# A minibinder at the surface of a DUF7352 protein

The target is a DUF7352 domain-containing protein.

Target sequence: MSASDKSDRATHEQSPQAVSAAEAVAIPSAAWDESLRGPRMSDATGKVIFKYQMPVLESFTMELPTGADIIRVQDQGGMFWLWAVVDTDAPLESRQFMAFKTGAAMPRDTNLAYVGFCAVFVQMELGLYIFEVLP

Starting binder sequence: GGVYKELLVKSYNFLKKLKSSGKYFPPQFEKLLEVLEAAKNNPDVTDEQLRAFFKTSRAKHLLQILSMFDGFDFEKLEKEIKRRQ

Backbone model:
């Protein structure tokens, strides 16, 4: 008997070793990722604070509403986030960022504005200092 | 092939080595190690299943941390292994 339709009725009672190979390996994607999505679905219009998922990279770009005012960055719930005051009617623009560890060399001829610090290993005070690259 | 099966083995071996080094090993790395160990020990796991797992936001986040702080560059290895295929 396949577990096709019965799996919906028995989702709370998963049997780890009796399931298919796909189910035996799977950490359910929803459960593994569930806490990482910020609230991006809002009916609010005008000037609001939105939260954007931010990558863990030395150099990256983010699509933000024009004029977004970045007010916070943090590793929260196992993901980097960026909070900005935005205008919901503003078009998106690409903004460029760099992230540095303590002791990392920084480019001398790049206009960098400090954004904040994302602590990764709080007990060791290790993390990334986030800067925006300005023209 | 086995692009993501090879990446599974390399990631598992690196995390095992990191854990045994005596350095702080945070709980989220322990959870990742447990998943990789289970997958490594299951011969029925497919490369497509492993790719899907490695592309989840949490797996990418932890692997990027390993790249930034511990010298294990998953994305570089992924590109190199794909180039050999």

All structures and effects of edits described here are computational predictions, not measurements.

## The target's loops and the strand around Phe121

The first round changes binder tyrosine 24 to leucine and phenylalanine 53 to isoleucine. Tyr24 lies against target Gln123 and Met124, and Phe53 against target Ile27 and Trp32. The pair is predicted to be harmful. The variant cannot be placed reliably, so contacts offer no explanation, and the starting binder remains the parent sequence.

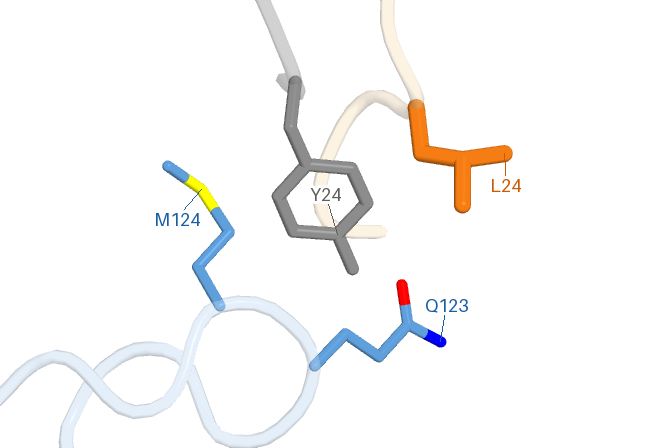
Tyrosine 24 (gray) to leucine (orange), overlaid on the parent's pose, with target Gln123 and Met124 (blue). Dashes in these pictures mark polar contacts in a single prediction; only those that persist from model to model count as bonds in the text.

Round two changes lysine 31 to glutamate and lysine 55 to tyrosine, at helical positions without stable target contacts. The modelled interaction gets stronger, and both edits are kept. Neither new residue engages the target steadily, and although contacts rearrange elsewhere, the cause is unclear.

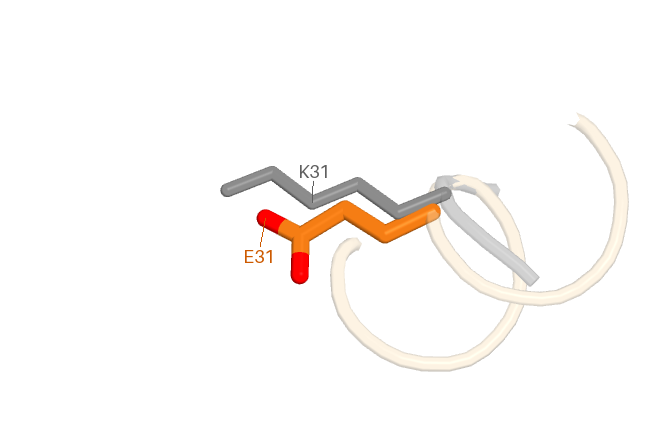
Lysine 31 to glutamate, with no target residue near enough to draw.

Round three changes valine 45 to tryptophan and isoleucine 65 to methionine. Val45 touches target Ala22, while Ile65, in the binder's fourth helix, meets target Val56, Val120 and Phe121. The edits are expected to reduce affinity and are dropped. No dependable bound arrangement emerges; either replacement may fit poorly where a compact, branched side chain sat.

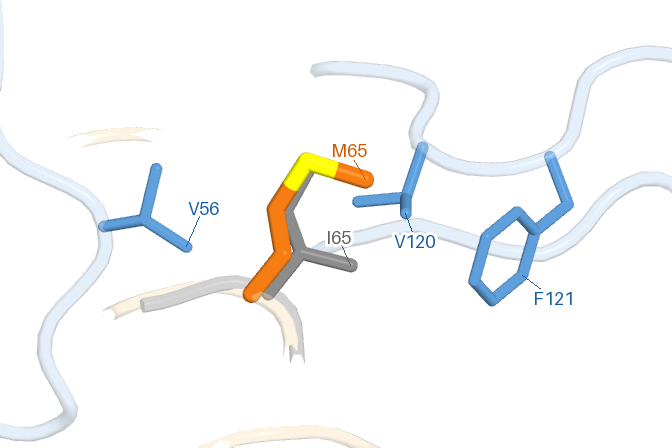
Isoleucine 65 to methionine, with target Val56, Val120 and Phe121.

Round four changes aspartate 70 to phenylalanine, at a fourth-helix position with no lasting target contact. This is predicted to boost binding and joins the parent sequence. The ring rests on target Met124 and Leu126, probably covering nonpolar surface that a carboxylate suits poorly.

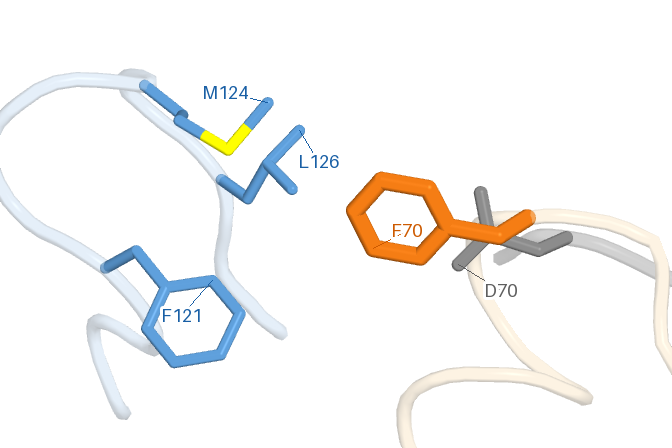
Aspartate 70 to phenylalanine, with target Phe121, Met124 and Leu126.

## The target segment from Ala24 to Trp32

Round five changes alanine 38 to leucine in the second helix, where the alanine has no regular target partner. The edit is predicted to be harmless but brings no advantage, and is not kept. Leucine reaches target Ala24, which suggests that an extra contact need not add strength.

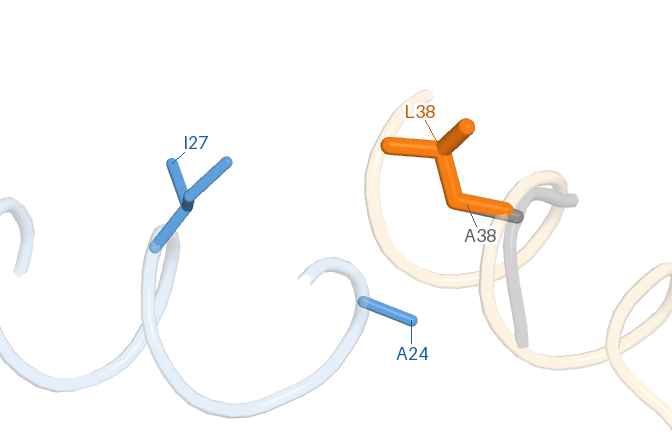
Alanine 38 to leucine, with target Ala24 and Ile27.

Round six changes phenylalanine 29 to aspartate, alanine 38 to lysine and leucine 62 to tyrosine. Phe29 leans on target Phe121, and Leu62 on target Trp32. The modelled interaction gets weaker, so the parent sequence stands. Tyr62 still meets Trp32 and Lys38 grazes target Ala26, but binder Asp29 and Pro26 both lack contact with Phe121. Uncovering that ring is a plausible cost, though no edit is isolated.

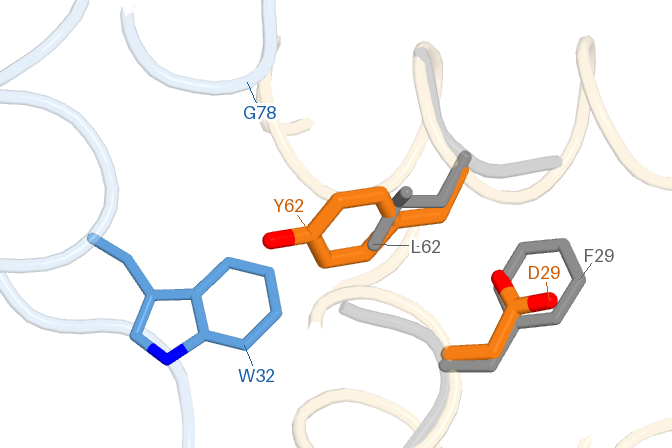
Leucine 62 to tyrosine and phenylalanine 29 to aspartate, with the parent overlaid on the new pose beside target Trp32 and Gly78.

Round seven changes glycine 1 to serine, leucine 62 to asparagine and leucine 77 to alanine. Of the old residues, only Leu62 consistently touches the target, at Trp32. The set is expected to enhance affinity greatly and is carried forward. Asn62 only brushes Trp32, but binder Glu31 and Thr56 now lie against it, and binder Ser57 hydrogen-bonds to its backbone. The tryptophan may settle better among these residues, although the credit cannot be divided among the edits.

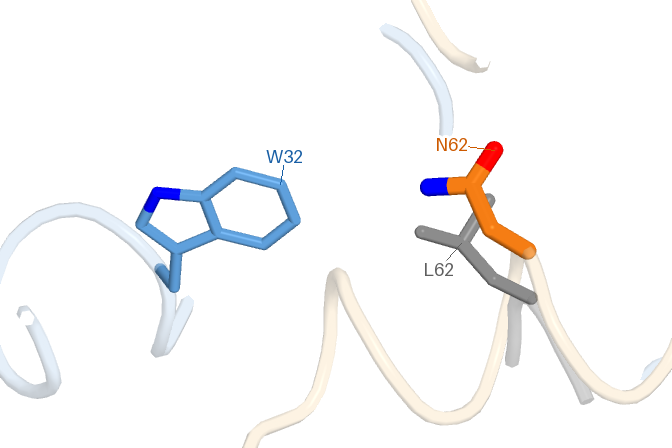
Leucine 62 to asparagine, with target Trp32.

## Around target Trp32, Val56 and Phe121

Round eight changes proline 26 to phenylalanine, phenylalanine 53 to leucine and methionine 68 to tyrosine. Pro26 touches target Phe121; Phe53 covers target Ile27, Pro28 and Trp32; Met68 spans target Val56 to Glu58 and Leu128, with its backbone hydrogen-bonded to target Lys101. The combination is predicted to be very harmful and is discarded. The binder moves: Phe26 and Tyr68 find additional partners, but Leu53 meets only target Val25, and binder Gln28 and Phe29 leave Phe121. The new contacts apparently cannot make up for the disturbed fit.

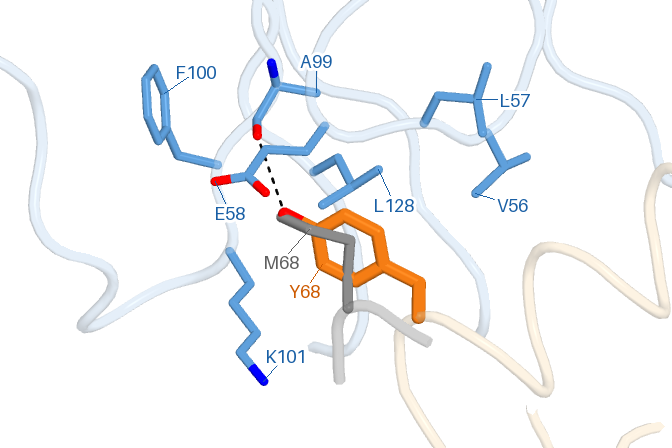
Methionine 68 to tyrosine, with target residues including Leu57, Glu58, Ala99, Lys101 and Leu128.

Round nine changes binder leucine 32 to alanine and threonine 56 to lysine. Both touch target Trp32, and the threonine also meets target Ser29 and Asp33. The edits are predicted to diminish binding and are left behind. Neither replacement holds a contact, and in the shifted complex binder Glu31, Val35 and Phe53 also lose Trp32. Opening the tryptophan's enclosure is the likely penalty.

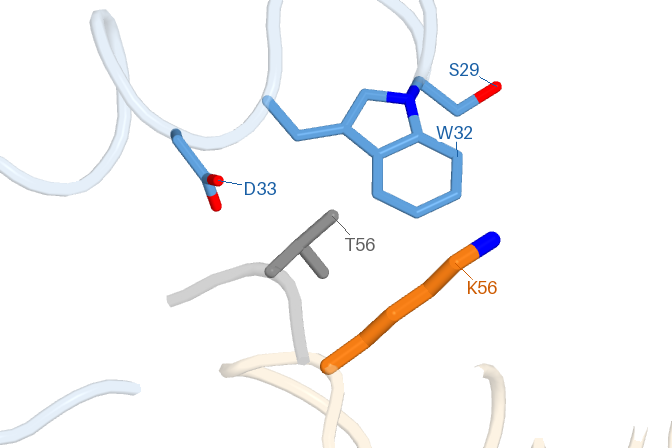
Threonine 56 to lysine, with target Ser29, Trp32 and Asp33.

Round ten changes glutamine 28 to tyrosine, glutamate 31 to tyrosine and isoleucine 65 to tryptophan. On the target, the glutamine touches Phe121, the glutamate Trp32, and the isoleucine Val56, Val120 and Phe121. The modelled interaction gets much weaker, and the parent sequence stays. Three large rings may crowd the interface, but there is no trustworthy placement to show this.

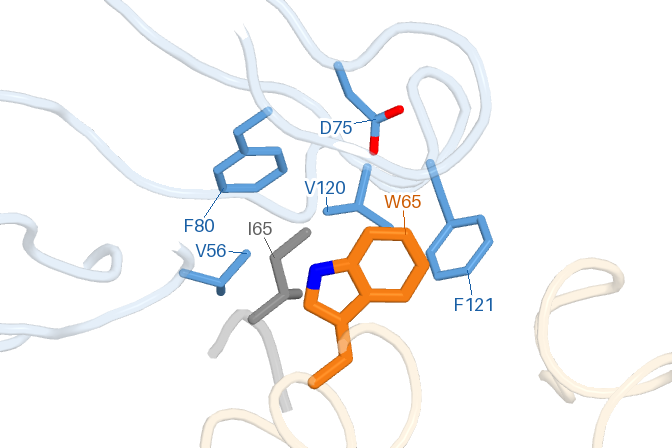
Isoleucine 65 to tryptophan, with target Val56, Asp75, Phe80, Val120 and Phe121.

Round eleven pairs tyrosine 24 to glutamate with glutamate 31 to tyrosine. The old tyrosine contacts target Gln123 and Met124, and the old glutamate target Trp32. The pair is expected to reduce affinity sharply and is rejected. Glu24 meets target Phe121 and Gln123, Tyr31 has no stable partner, and the repositioned binder loses earlier contacts with both Phe121 and Trp32. Disturbing both aromatic sites may explain the size of the loss.

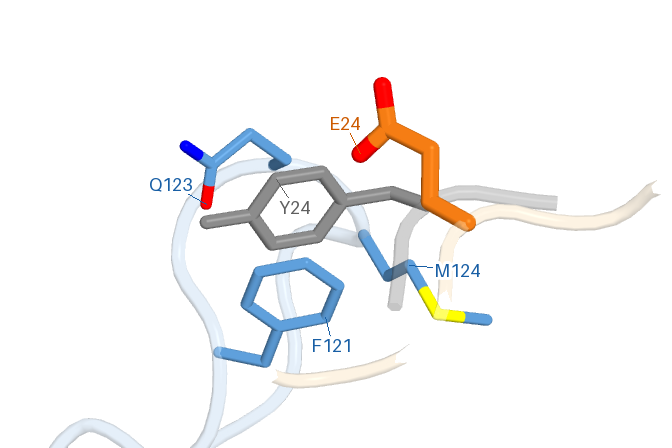
Tyrosine 24 to glutamate, with target Phe121, Gln123 and Met124.

Round twelve changes binder leucine 32 to isoleucine, at a contact with target Trp32. The modelled interaction is about as strong as before, so leucine stays. Isoleucine retains the contact despite a shift of the binder, suggesting that either aliphatic shape serves.

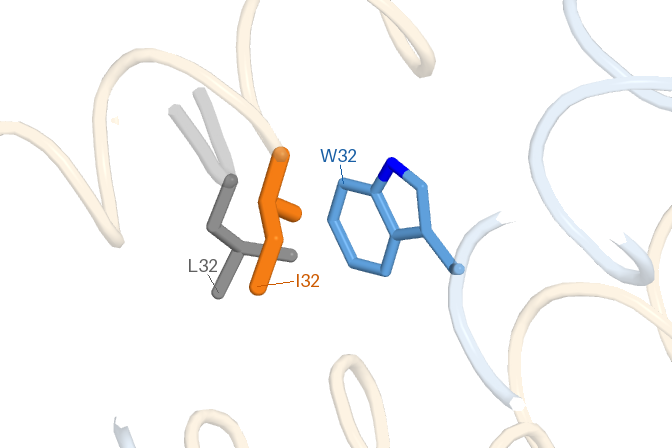
Binder leucine 32 to isoleucine, with target Trp32.

## Along the binder's fourth helix

Round thirteen changes histidine 61 to leucine. The histidine nestles among target Val56, Gly78, Met79 and Phe80 and hydrogen-bonds to the Gly78 backbone. The edit is predicted to diminish binding greatly and is dropped. Leucine keeps only Val56 and Met79. The site appears to favor a flat ring with a polar nitrogen over hydrophobicity alone.

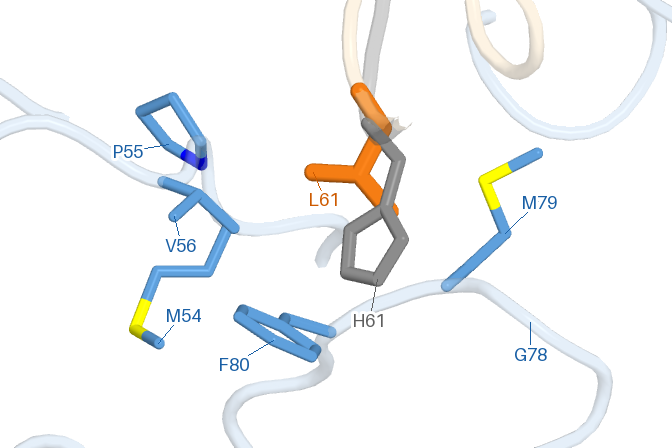
Histidine 61 to leucine, with target residues including Val56, Gly78, Met79 and Phe80.

Round fourteen changes phenylalanine 70 to arginine. By now the ring contacts target Phe121, Met124 and Leu126. The edit is predicted to be harmful, and phenylalanine stays. Arginine reaches only Phe121. With both aspartate and arginine faring worse than phenylalanine, this patch seems to prefer a nonpolar partner to either charge.

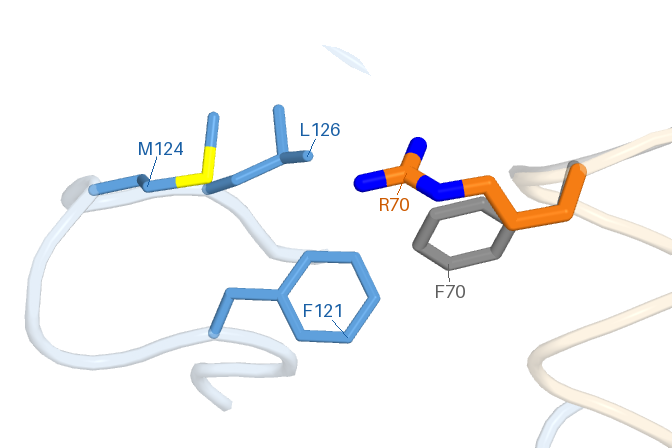
Phenylalanine 70 to arginine, with target Phe121, Met124 and Leu126.

Round fifteen changes proline 26 to threonine and glutamine 64 to methionine. Pro26 rests on target Phe121, while Gln64 touches target Val56 and Leu57 and hydrogen-bonds to the Val56 backbone. The modelled interaction gets far weaker, and neither edit is kept. Thr26 still meets Phe121 and Met64 still meets Val56, but the hydrogen bond disappears and the binder shifts. Losing that bond, proline's rigidity or both could be responsible.

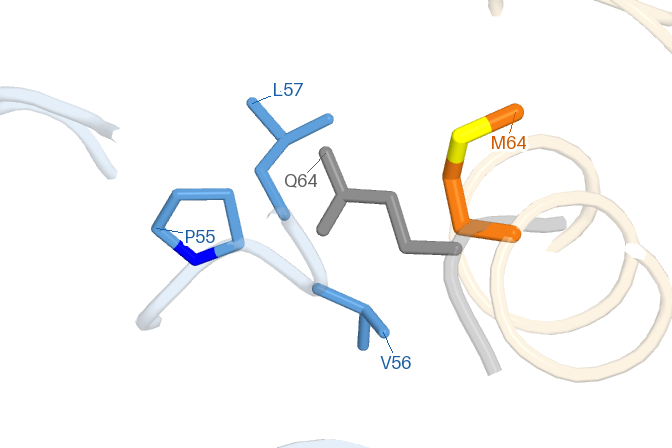
Glutamine 64 to methionine, with target Pro55, Val56 and Leu57.

Round sixteen changes arginine 58 to methionine. The arginine lies along target Trp32, shares a backbone hydrogen bond with it, and also bonds to the backbone of target Ala31. The edit is expected to reduce affinity and is not adopted. The binder moves, and methionine merely skims target Met79, probably because it cannot replace arginine's side-chain hydrogen bonding.

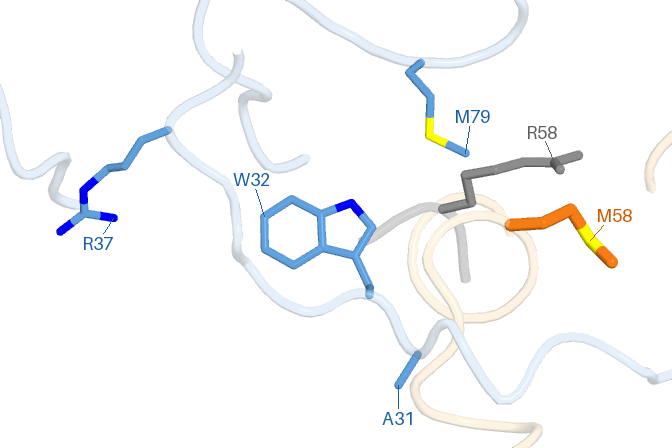
Arginine 58 to methionine, with target Ala31, Trp32, Arg37 and Met79.

## The whole interface

The best design is the parent sequence from round seven, predicted to bind far more strongly than the starting binder. Its new residues are Ser1, Glu31, Tyr55, Asn62, Phe70 and Ala77.

Final binder sequence: SGVYKELLVKSYNFLKKLKSSGKYFPPQFEELLEVLEAAKNNPDVTDEQLRAFFYTSRAKHNLQILSMFFGFDFEKAEKEIKRRQ

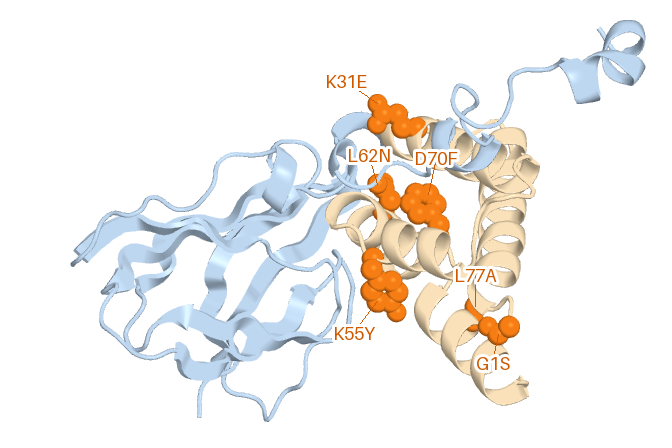
The final complex, with the target pale blue, the binder pale orange and side chains that differ from the start as orange spheres.

The predictions favor nonpolar cover for the target surface around Val56, Phe121 and Leu126. Binder Pro26, Phe29, Ile65, Met68, Phe69 and Phe70 supply it, with Tyr24 on the adjoining target loop. The evidence is clearest at position 70, where an aromatic ring outperforms both charged residues tried.

They also favor enclosing target Trp32 with binder Glu31, Val35, Phe53, Thr56, Arg58 and either leucine or isoleucine at position 32, while position 62 need not be hydrophobic. Where the target offers its backbone, they favor hydrogen-bonding side chains: binder His61 above all, Arg58 and, less certainly, Gln64.

The predictions argue against exchanging these three polar residues for nonpolar ones. On the weaker evidence of combined edits, they also discourage removing the rings at binder positions 24, 29 and 53, placing tyrosine at 31, or putting a longer or bulkier side chain at 65.